# Fitting a nanobody to an aromatic patch on a DUF4129 protein

A surface that mixes aromatic rings with charged groups asks two things of a binder: cover the greasy parts, and avoid burying polar atoms without a partner. Our target, a DUF4129 domain-containing protein from Chryseobacterium, poses this problem across helices and a loop, where tyrosines and phenylalanines sit among aspartates and lysines.

Target sequence: MKFEKSGDFRSAVRYQFLFVLKKLSDKKLITWNPEKTNKDYVAELQTSHLKNAFYDLSYIFDYVWYGEFTIDEESYIKFKNQYQSFKA

Starting nanobody: QVQLVESGGGLVQAGGSLRLSCAASGSTSSIYAMGWYRQAPGKERELVAAIILSLGIAYYADSVKGRFTISRDNAKNTVYLQMNSLKPEDTAVYYCAASREPFRVDYWGQGTQVTVSS

Structure prediction before any mutation:
């Protein structure tokens, strides 16, 4: 991903998080709605492992994207590994 | 019930370093994240750095990026804040914080004073 190569981890986090939302919506595990929050999506997920994985991703997404807090490359790699839980 | 005990504050000249420690005791298995907030006189308390304990994912305020490093020792239920290249603007009371859930602080430490003289 070109954001990762440029060190733009803020944009990379956003891009990967939006892909997770799309995958969950395509699988009908959530119903996407622009007025919903990430807490709403956690509540819609039925299994504990999906809830926990999404919770971890959304926590970092909110701080990095909306809060504009900085994540370094080491922490970004750990975030990306959590994203792997949703690639299937 | 969780207790947080900070240590490592003090007086330091600009450009210097300090290392803060925060040890958690009590019902610590439920803690999701720990971090550091600071409050300068007349200002709001602000998040400086935090770490998700199980994942080791750390994040920082822009004002401390590249100068401060948060780390954890889960075996000791302790987090550390290494503060390098300190500036007078870093002068504040630093509070350890622990959260059982995201987006809220459930436990606060008593605070430790950090004073950076020019």
């Amino acid at each position: 991903m070109k954001f990762e190569k440029s060190g733009d981890f803020r944009s990379a986090v956003r891009y990967q998080f939006l892909f997770v939302l799309k995958k969950l919506s395509d699988k009908k595990l959530i119903t996407w709605n622009p007025e919903k929050t990430n807490k709403d999506y956690v509540a819609e997920l039925q299994t504990s492992h999906l809830k926990n994985a999404f919770y971890d991703l959304s926590y970092i997404f909110d701080y990095v994207w909306y809060g504009e807090f900085t994540i370094d490359e080491e922490s970004y790699i750990k975030f990306k590994n959590q994203y792997q839980s949703f690639k299937a | 019930q969780v207790q947080l005990v900070e240590s490592g504050g003090g007086l330091v000249q600009a450009g210097g370093s300090l290392r803060l420690s925060c040890a958690a005791s009590g019902s610590t298995s439920s803690i999701y994240a720990m971090g550091w907030y600071r409050q300068a006189p007349g200002k709001e308390r602000e998040l400086v750095a935090a770490i998700i304990l199980s994942l080791g994912i750390a994040y920082y305020a822009d004002s401390v990026k590249g100068r401060f490093t948060i780390s954890r020792d889960n075996a000791k239920n302790t987090v550390y804040l290494q503060m390098n290249s300190l500036k007078p603007e870093d002068t504040a009371v630093y509070y350890c914080a622990a959260s059982r859930e995201p987006f809220r602080v459930d436990y606060w430490g008593q605070g430790t004073q950090v004073t950076v003289s020019s």

Numbering runs sequentially along each chain, without an antibody scheme. Every structure here is computed, and every verdict on binding comes from a prediction rather than a measurement. Each round mutates the best design so far, the incumbent, and is compared with it.

## Round 1: Tyr32→Ser + Tyr59→Asp

Predicted affinity falls sharply, and the complex cannot be placed reliably. Originally, the binder's Tyr32 in CDR1 rests on target Tyr55 and Tyr59 and hydrogen-bonds to Asp56. Its own Tyr59, in CDR2, covers target Tyr59, Ile60, Tyr63 and Phe69. Small polar replacements probably leave these surfaces bare.

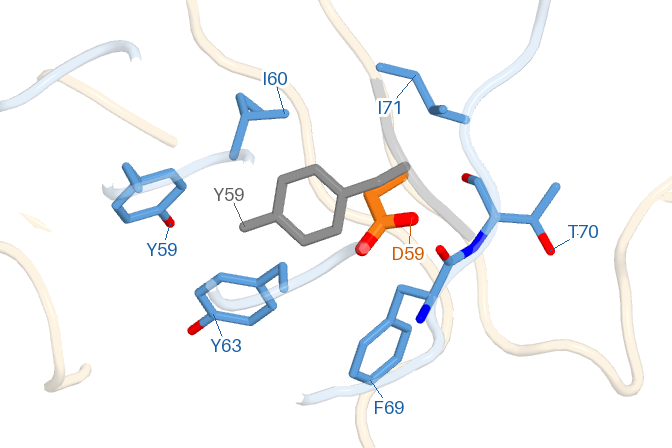
Tyr59→Asp laid onto the earlier pose near target Ile60, Tyr63 and Phe69, with the old side chain gray, the new one orange and target residues blue. Each close-up shows one of several predicted models, with close polar atoms joined by dashes; the discussion ignores those that don't recur across predictions.

## Round 2: Tyr32→Phe + Leu55→Phe

This pair is expected to hurt. The nanobody docks differently: Phe32 lands on target Tyr15, Leu18, Phe19 and Lys22. In CDR2, position 55 leaves target Asp56 and Gln82 for Leu18, Leu21, Lys22 and Trp32. A lost hydroxyl and an added ring may favor this other greasy patch.

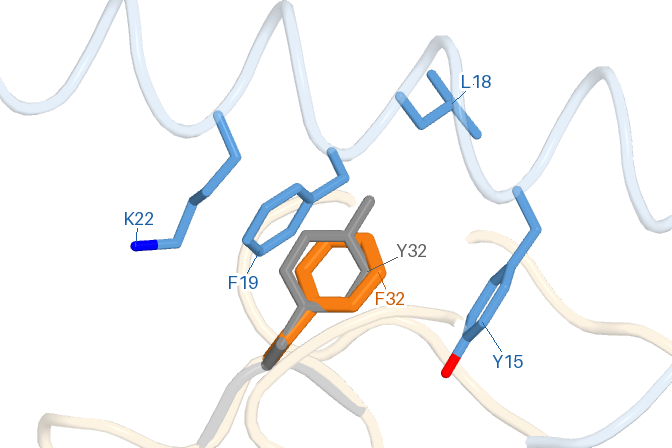
Tyr32→Phe beside target Tyr15, Leu18, Phe19 and Lys22, with the old binder laid onto the new pose.

## Round 3: Ala58→Tyr

Predicted affinity drops steeply, and no trustworthy pose emerges. The binder's Ala58, in CDR2, hydrogen-bonds to target Ser75 through its backbone. Tyrosine has the same backbone, so the likely trouble is a ring too bulky for that close approach.

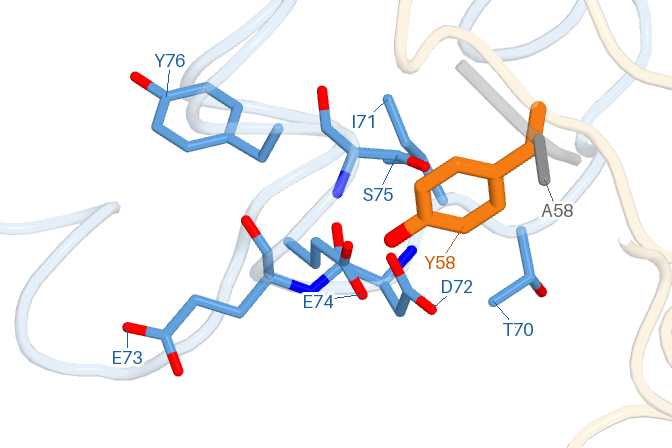
Ala58→Tyr laid onto the earlier pose beside target Thr70 through Tyr76.

## Round 4: Ala58→Ile + Tyr59→Arg

These mutations are expected to hurt badly, and the docking becomes uncertain. Isoleucine adds branching near target Ser75, while arginine brings charge to the patch around target Ile60 and Phe69. Either could be responsible.

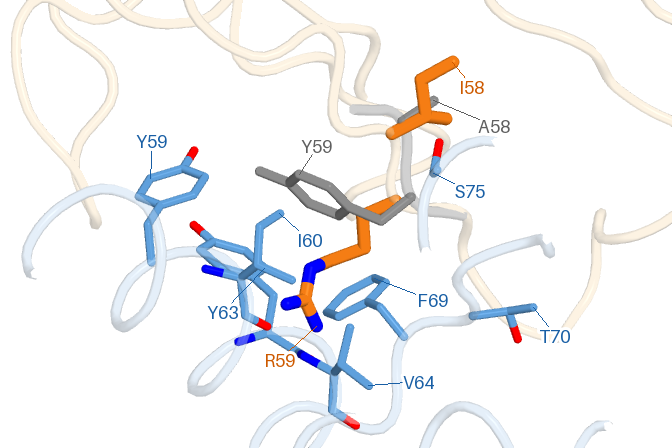
Ala58→Ile + Tyr59→Arg laid onto the earlier pose near target Ile60, Tyr63, Phe69 and Ser75.

## Round 5: Tyr32→Ile + Leu55→Phe

The result is a large fall in predicted affinity, with no dependable pose. Isoleucine cannot reproduce the binder's hydrogen bond from Tyr32 to target Asp56, and phenylalanine may crowd Leu55's place against that aspartate. Neither is tested alone.

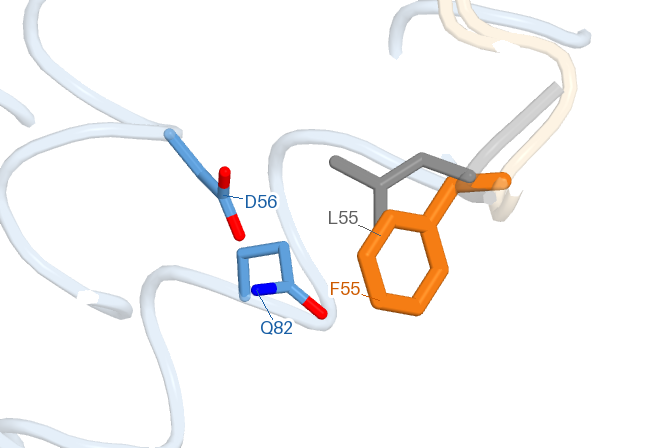
Leu55→Phe laid onto the earlier pose beside target Asp56 and Gln82.

## Round 6: Tyr59→Glu + Phe103→Tyr

Predicted affinity falls heavily, leaving the binding geometry unresolved. The binder's Phe103, in CDR3, normally lies against target Tyr59, Asp62 and Tyr63. It gains a hydroxyl just as CDR2 trades a ring for a carboxylate, which is probably costly to bury.

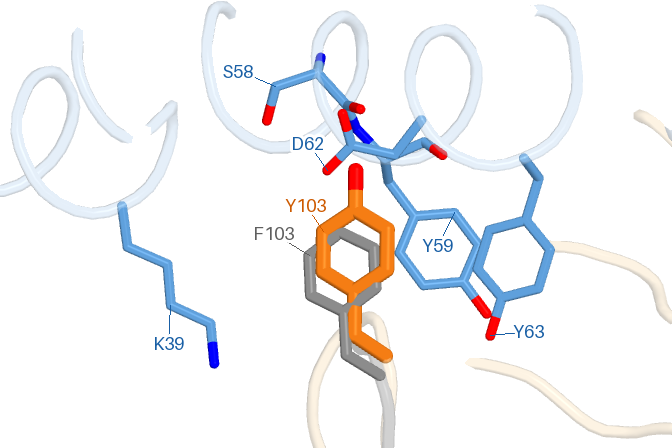
Phe103→Tyr laid onto the earlier pose near target Tyr59, Asp62 and Tyr63.

## Round 7: Tyr32→Lys + Ser99→Glu

Predicted affinity rises sharply, making this the incumbent. Lys32 still lies along target Tyr55 and Tyr59, and turns the hydrogen bond with Asp56 into a salt bridge. In CDR3, Ser99 had no consistent contact, whereas Glu99 hydrogen-bonds to target Tyr59 and Tyr63, whose hydroxyls are natural donors for a carboxylate.

The neighbors adjust too. The binder's Ala33 meets target Tyr59, its Arg100 backbone bonds to target Tyr55, and its Glu101 pairs with target Lys39. Meanwhile, its Tyr59 lets go of target Tyr59, and its Pro102 leaves target Tyr55. The credit belongs to both mutations together.

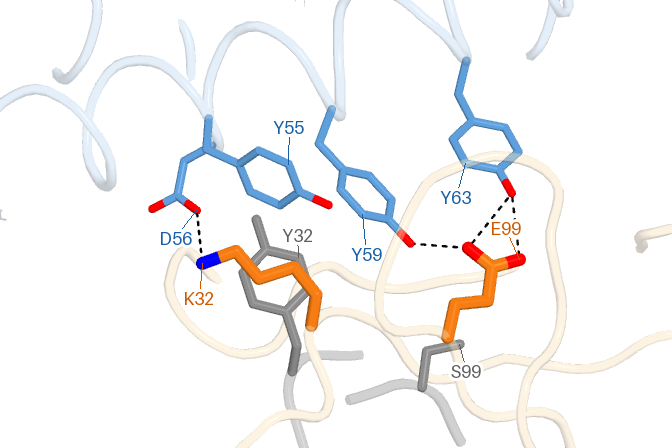
Tyr32→Lys + Ser99→Glu with target Tyr55, Asp56, Tyr59 and Tyr63.

## Round 8: Tyr59→Ala + Phe103→Tyr

This combination is expected to hurt considerably. Ala59 only grazes target Tyr63, Phe69 and Thr70, and loses Ile60. Tyr103 keeps touching target Tyr63 but gives up Asp62, Gly67 and the backbone hydrogen bond Phe103 made to Tyr63. The binder's Pro102 also leaves that ring, so both loops seem to loosen.

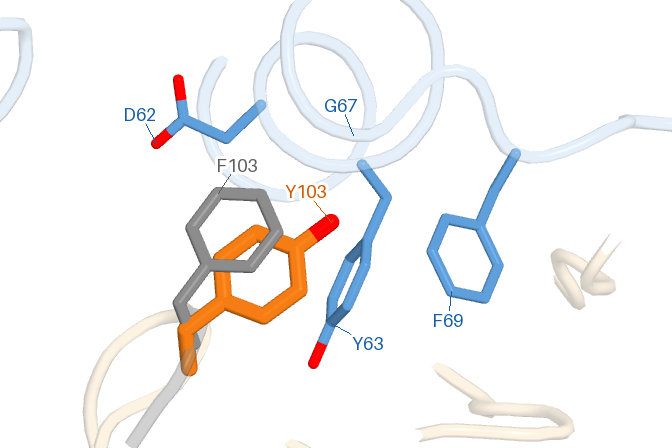
Phe103→Tyr with target Asp62, Tyr63, Gly67 and Phe69.

## Round 9: Ile52→Leu

Predicted affinity rises, and this design takes over as incumbent, retaining Lys32 and Glu99. Leu52, in CDR2, keeps isoleucine's contacts with target Tyr59 and Ile60 and also reaches Asp56. Moving the branch one carbon outward probably fits the helix surface better without adding bulk.

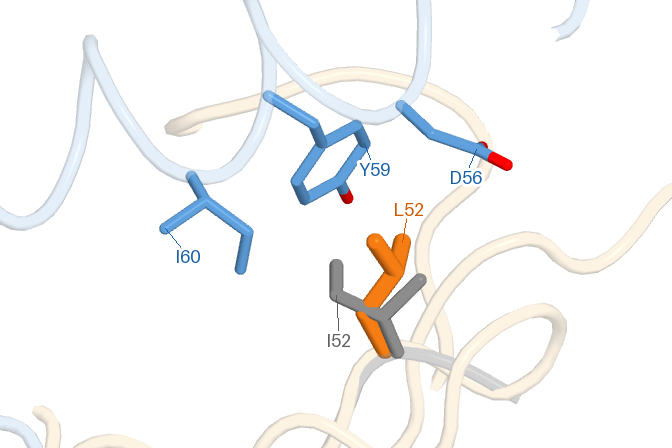
Ile52→Leu with target Asp56, Tyr59 and Ile60.

## Round 10: Lys32→Tyr + Ala33→Ser

Predicted affinity holds about level, so the incumbent stays. Tyr32 covers target Tyr55 and Tyr59 as lysine does, and Ser33 inherits alanine's contact with target Tyr59. The incumbent's Lys32 no longer shows its salt bridge, so packing may be this position's main job. That hints that Glu99 mattered more in round 7.

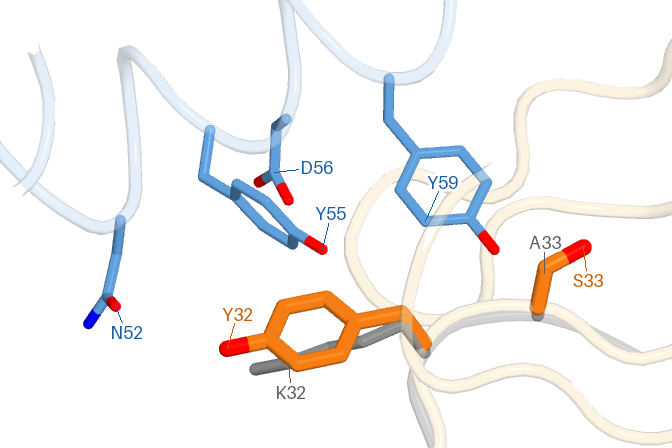
Lys32→Tyr + Ala33→Ser with target Asn52, Tyr55, Asp56 and Tyr59.

## Round 11: Tyr59→Phe

Removing this hydroxyl is expected to hurt. The ring keeps target Ile60 and Tyr63 but exchanges Phe69 for Val64. The binder's Ala50 gains target Tyr63, while its Phe103 picks up Phe69 and loses the backbone bond to Tyr63. The hydroxyl has no hydrogen bond to the target in the incumbent, so the contacts only partly explain this. Perhaps it helps position the ring.

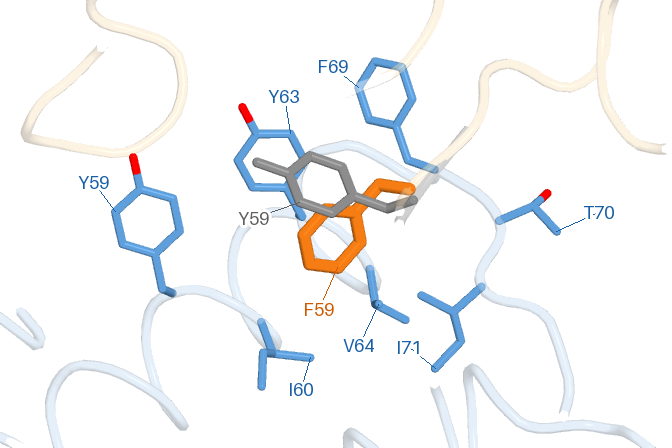
Tyr59→Phe with target Ile60, Tyr63, Val64 and Phe69.

## Round 12: Leu52→Met + Phe103→Gly

Here predicted affinity falls. Met52 touches the same target residues as leucine. Gly103 preserves the backbone bond to target Tyr63 but has no ring to cover Asp62, Tyr63 and Gly67. The binder also loses Glu101's backbone bond to target Tyr59 and Pro102's contact with target Asp62. Glycine is the likelier cause, though it is not isolated.

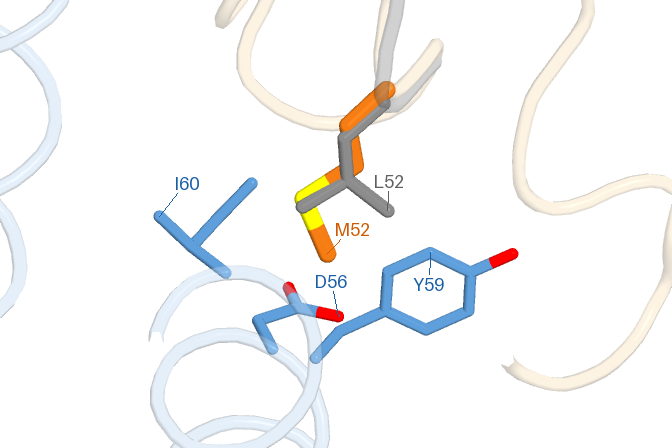
Leu52→Met with target Asp56, Tyr59 and Ile60.

## Round 13: Tyr59→Gly

Deleting the side chain brings a steep fall in predicted affinity. Gly59 merely brushes target Phe69, Thr70 and Ile71, abandoning Ile60 and Tyr63, and the binder's framework Ala61 loses target Phe69. As a lone mutation, it supports the idea that this ring anchors the interface.

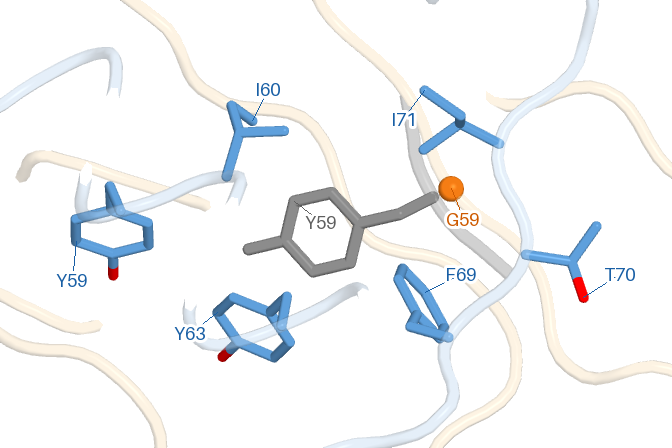
Tyr59→Gly with target Ile60, Tyr63, Phe69, Thr70 and Ile71.

## Round 14: Phe103→Trp

Predicted affinity is essentially unchanged, and the incumbent keeps Phe103. Tryptophan retains the contacts with target Asp62, Tyr63 and Gly67, including the backbone bond, and extends to Phe69. There seems to be room for a larger ring but little reward.

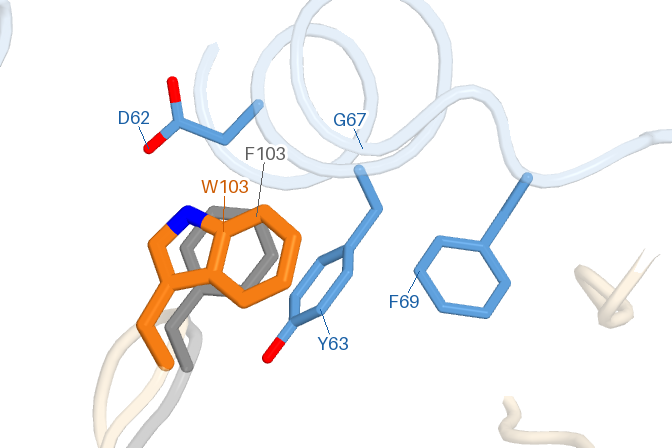
Phe103→Trp with target Asp62, Tyr63, Gly67 and Phe69.

## Round 15: Leu52→Phe + Glu99→Val

The pair is expected to hurt severely, and no credible pose remains. Valine cannot make Glu99's hydrogen bonds to target Tyr59 and Tyr63, and phenylalanine may overfill Leu52's space against the helix. Their separate costs are unknown.

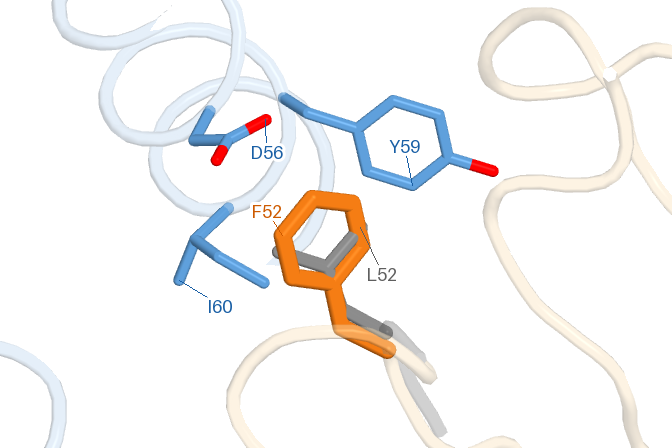
Leu52→Phe laid near target Asp56, Tyr59 and Ile60.

## Round 16: Ser54→Asp + Ile57→Val

Predicted affinity falls a long way. In CDR2, Ser54 hydrogen-bonds to target Asp56, whereas Asp54 puts a negative charge beside it. Val57 keeps isoleucine's contacts with target Ile60, Lys78 and Phe79 and adds Ser75. Repulsion is the plausible culprit, even though the binder's Lys32 regains its salt bridge to Asp56.

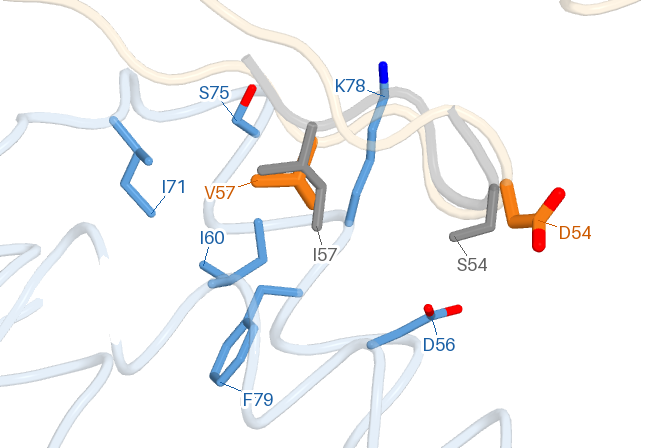
Ser54→Asp + Ile57→Val with target Asp56, Ile60, Ser75, Lys78 and Phe79.

## What this target asks of a binder

The best design comes from round 9 and carries Tyr32→Lys + Ile52→Leu + Ser99→Glu. Its interface is modelled with confidence, and its predicted affinity is far above the start's.

Final nanobody: QVQLVESGGGLVQAGGSLRLSCAASGSTSSIKAMGWYRQAPGKERELVAAILLSLGIAYYADSVKGRFTISRDNAKNTVYLQMNSLKPEDTAVYYCAAEREPFRVDYWGQGTQVTVSS

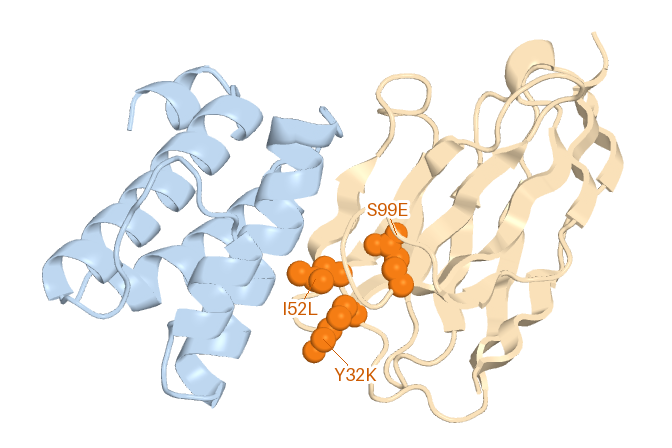
The whole final complex, target pale blue and binder pale orange, with side chains that differ from the start as orange spheres.

The predictions favor a binder that covers the target's rings and satisfies their hydroxyls. In CDR2, that means tyrosine at 59 against target Ile60, Tyr63 and Phe69, and leucine at 52 against the helix. In CDR3, it means glutamate at 99 for target Tyr59 and Tyr63, with phenylalanine or tryptophan at 103. In CDR1, position 32 accepts lysine or tyrosine along target Tyr55.

The modelled fit also relies on backbone hydrogen bonds from binder Gly56, Ala58 and Tyr60 to target Lys78, Ser75 and Thr70, and on the salt bridge between binder Glu101 and target Lys39.

The predictions argue against shrinking binder Tyr59, even by its hydroxyl, and against a bulky ring at 58. Paired mutations add more tentative warnings: avoid charge at 59, phenylalanine at 55 and an acid at 54, where serine suits target Asp56.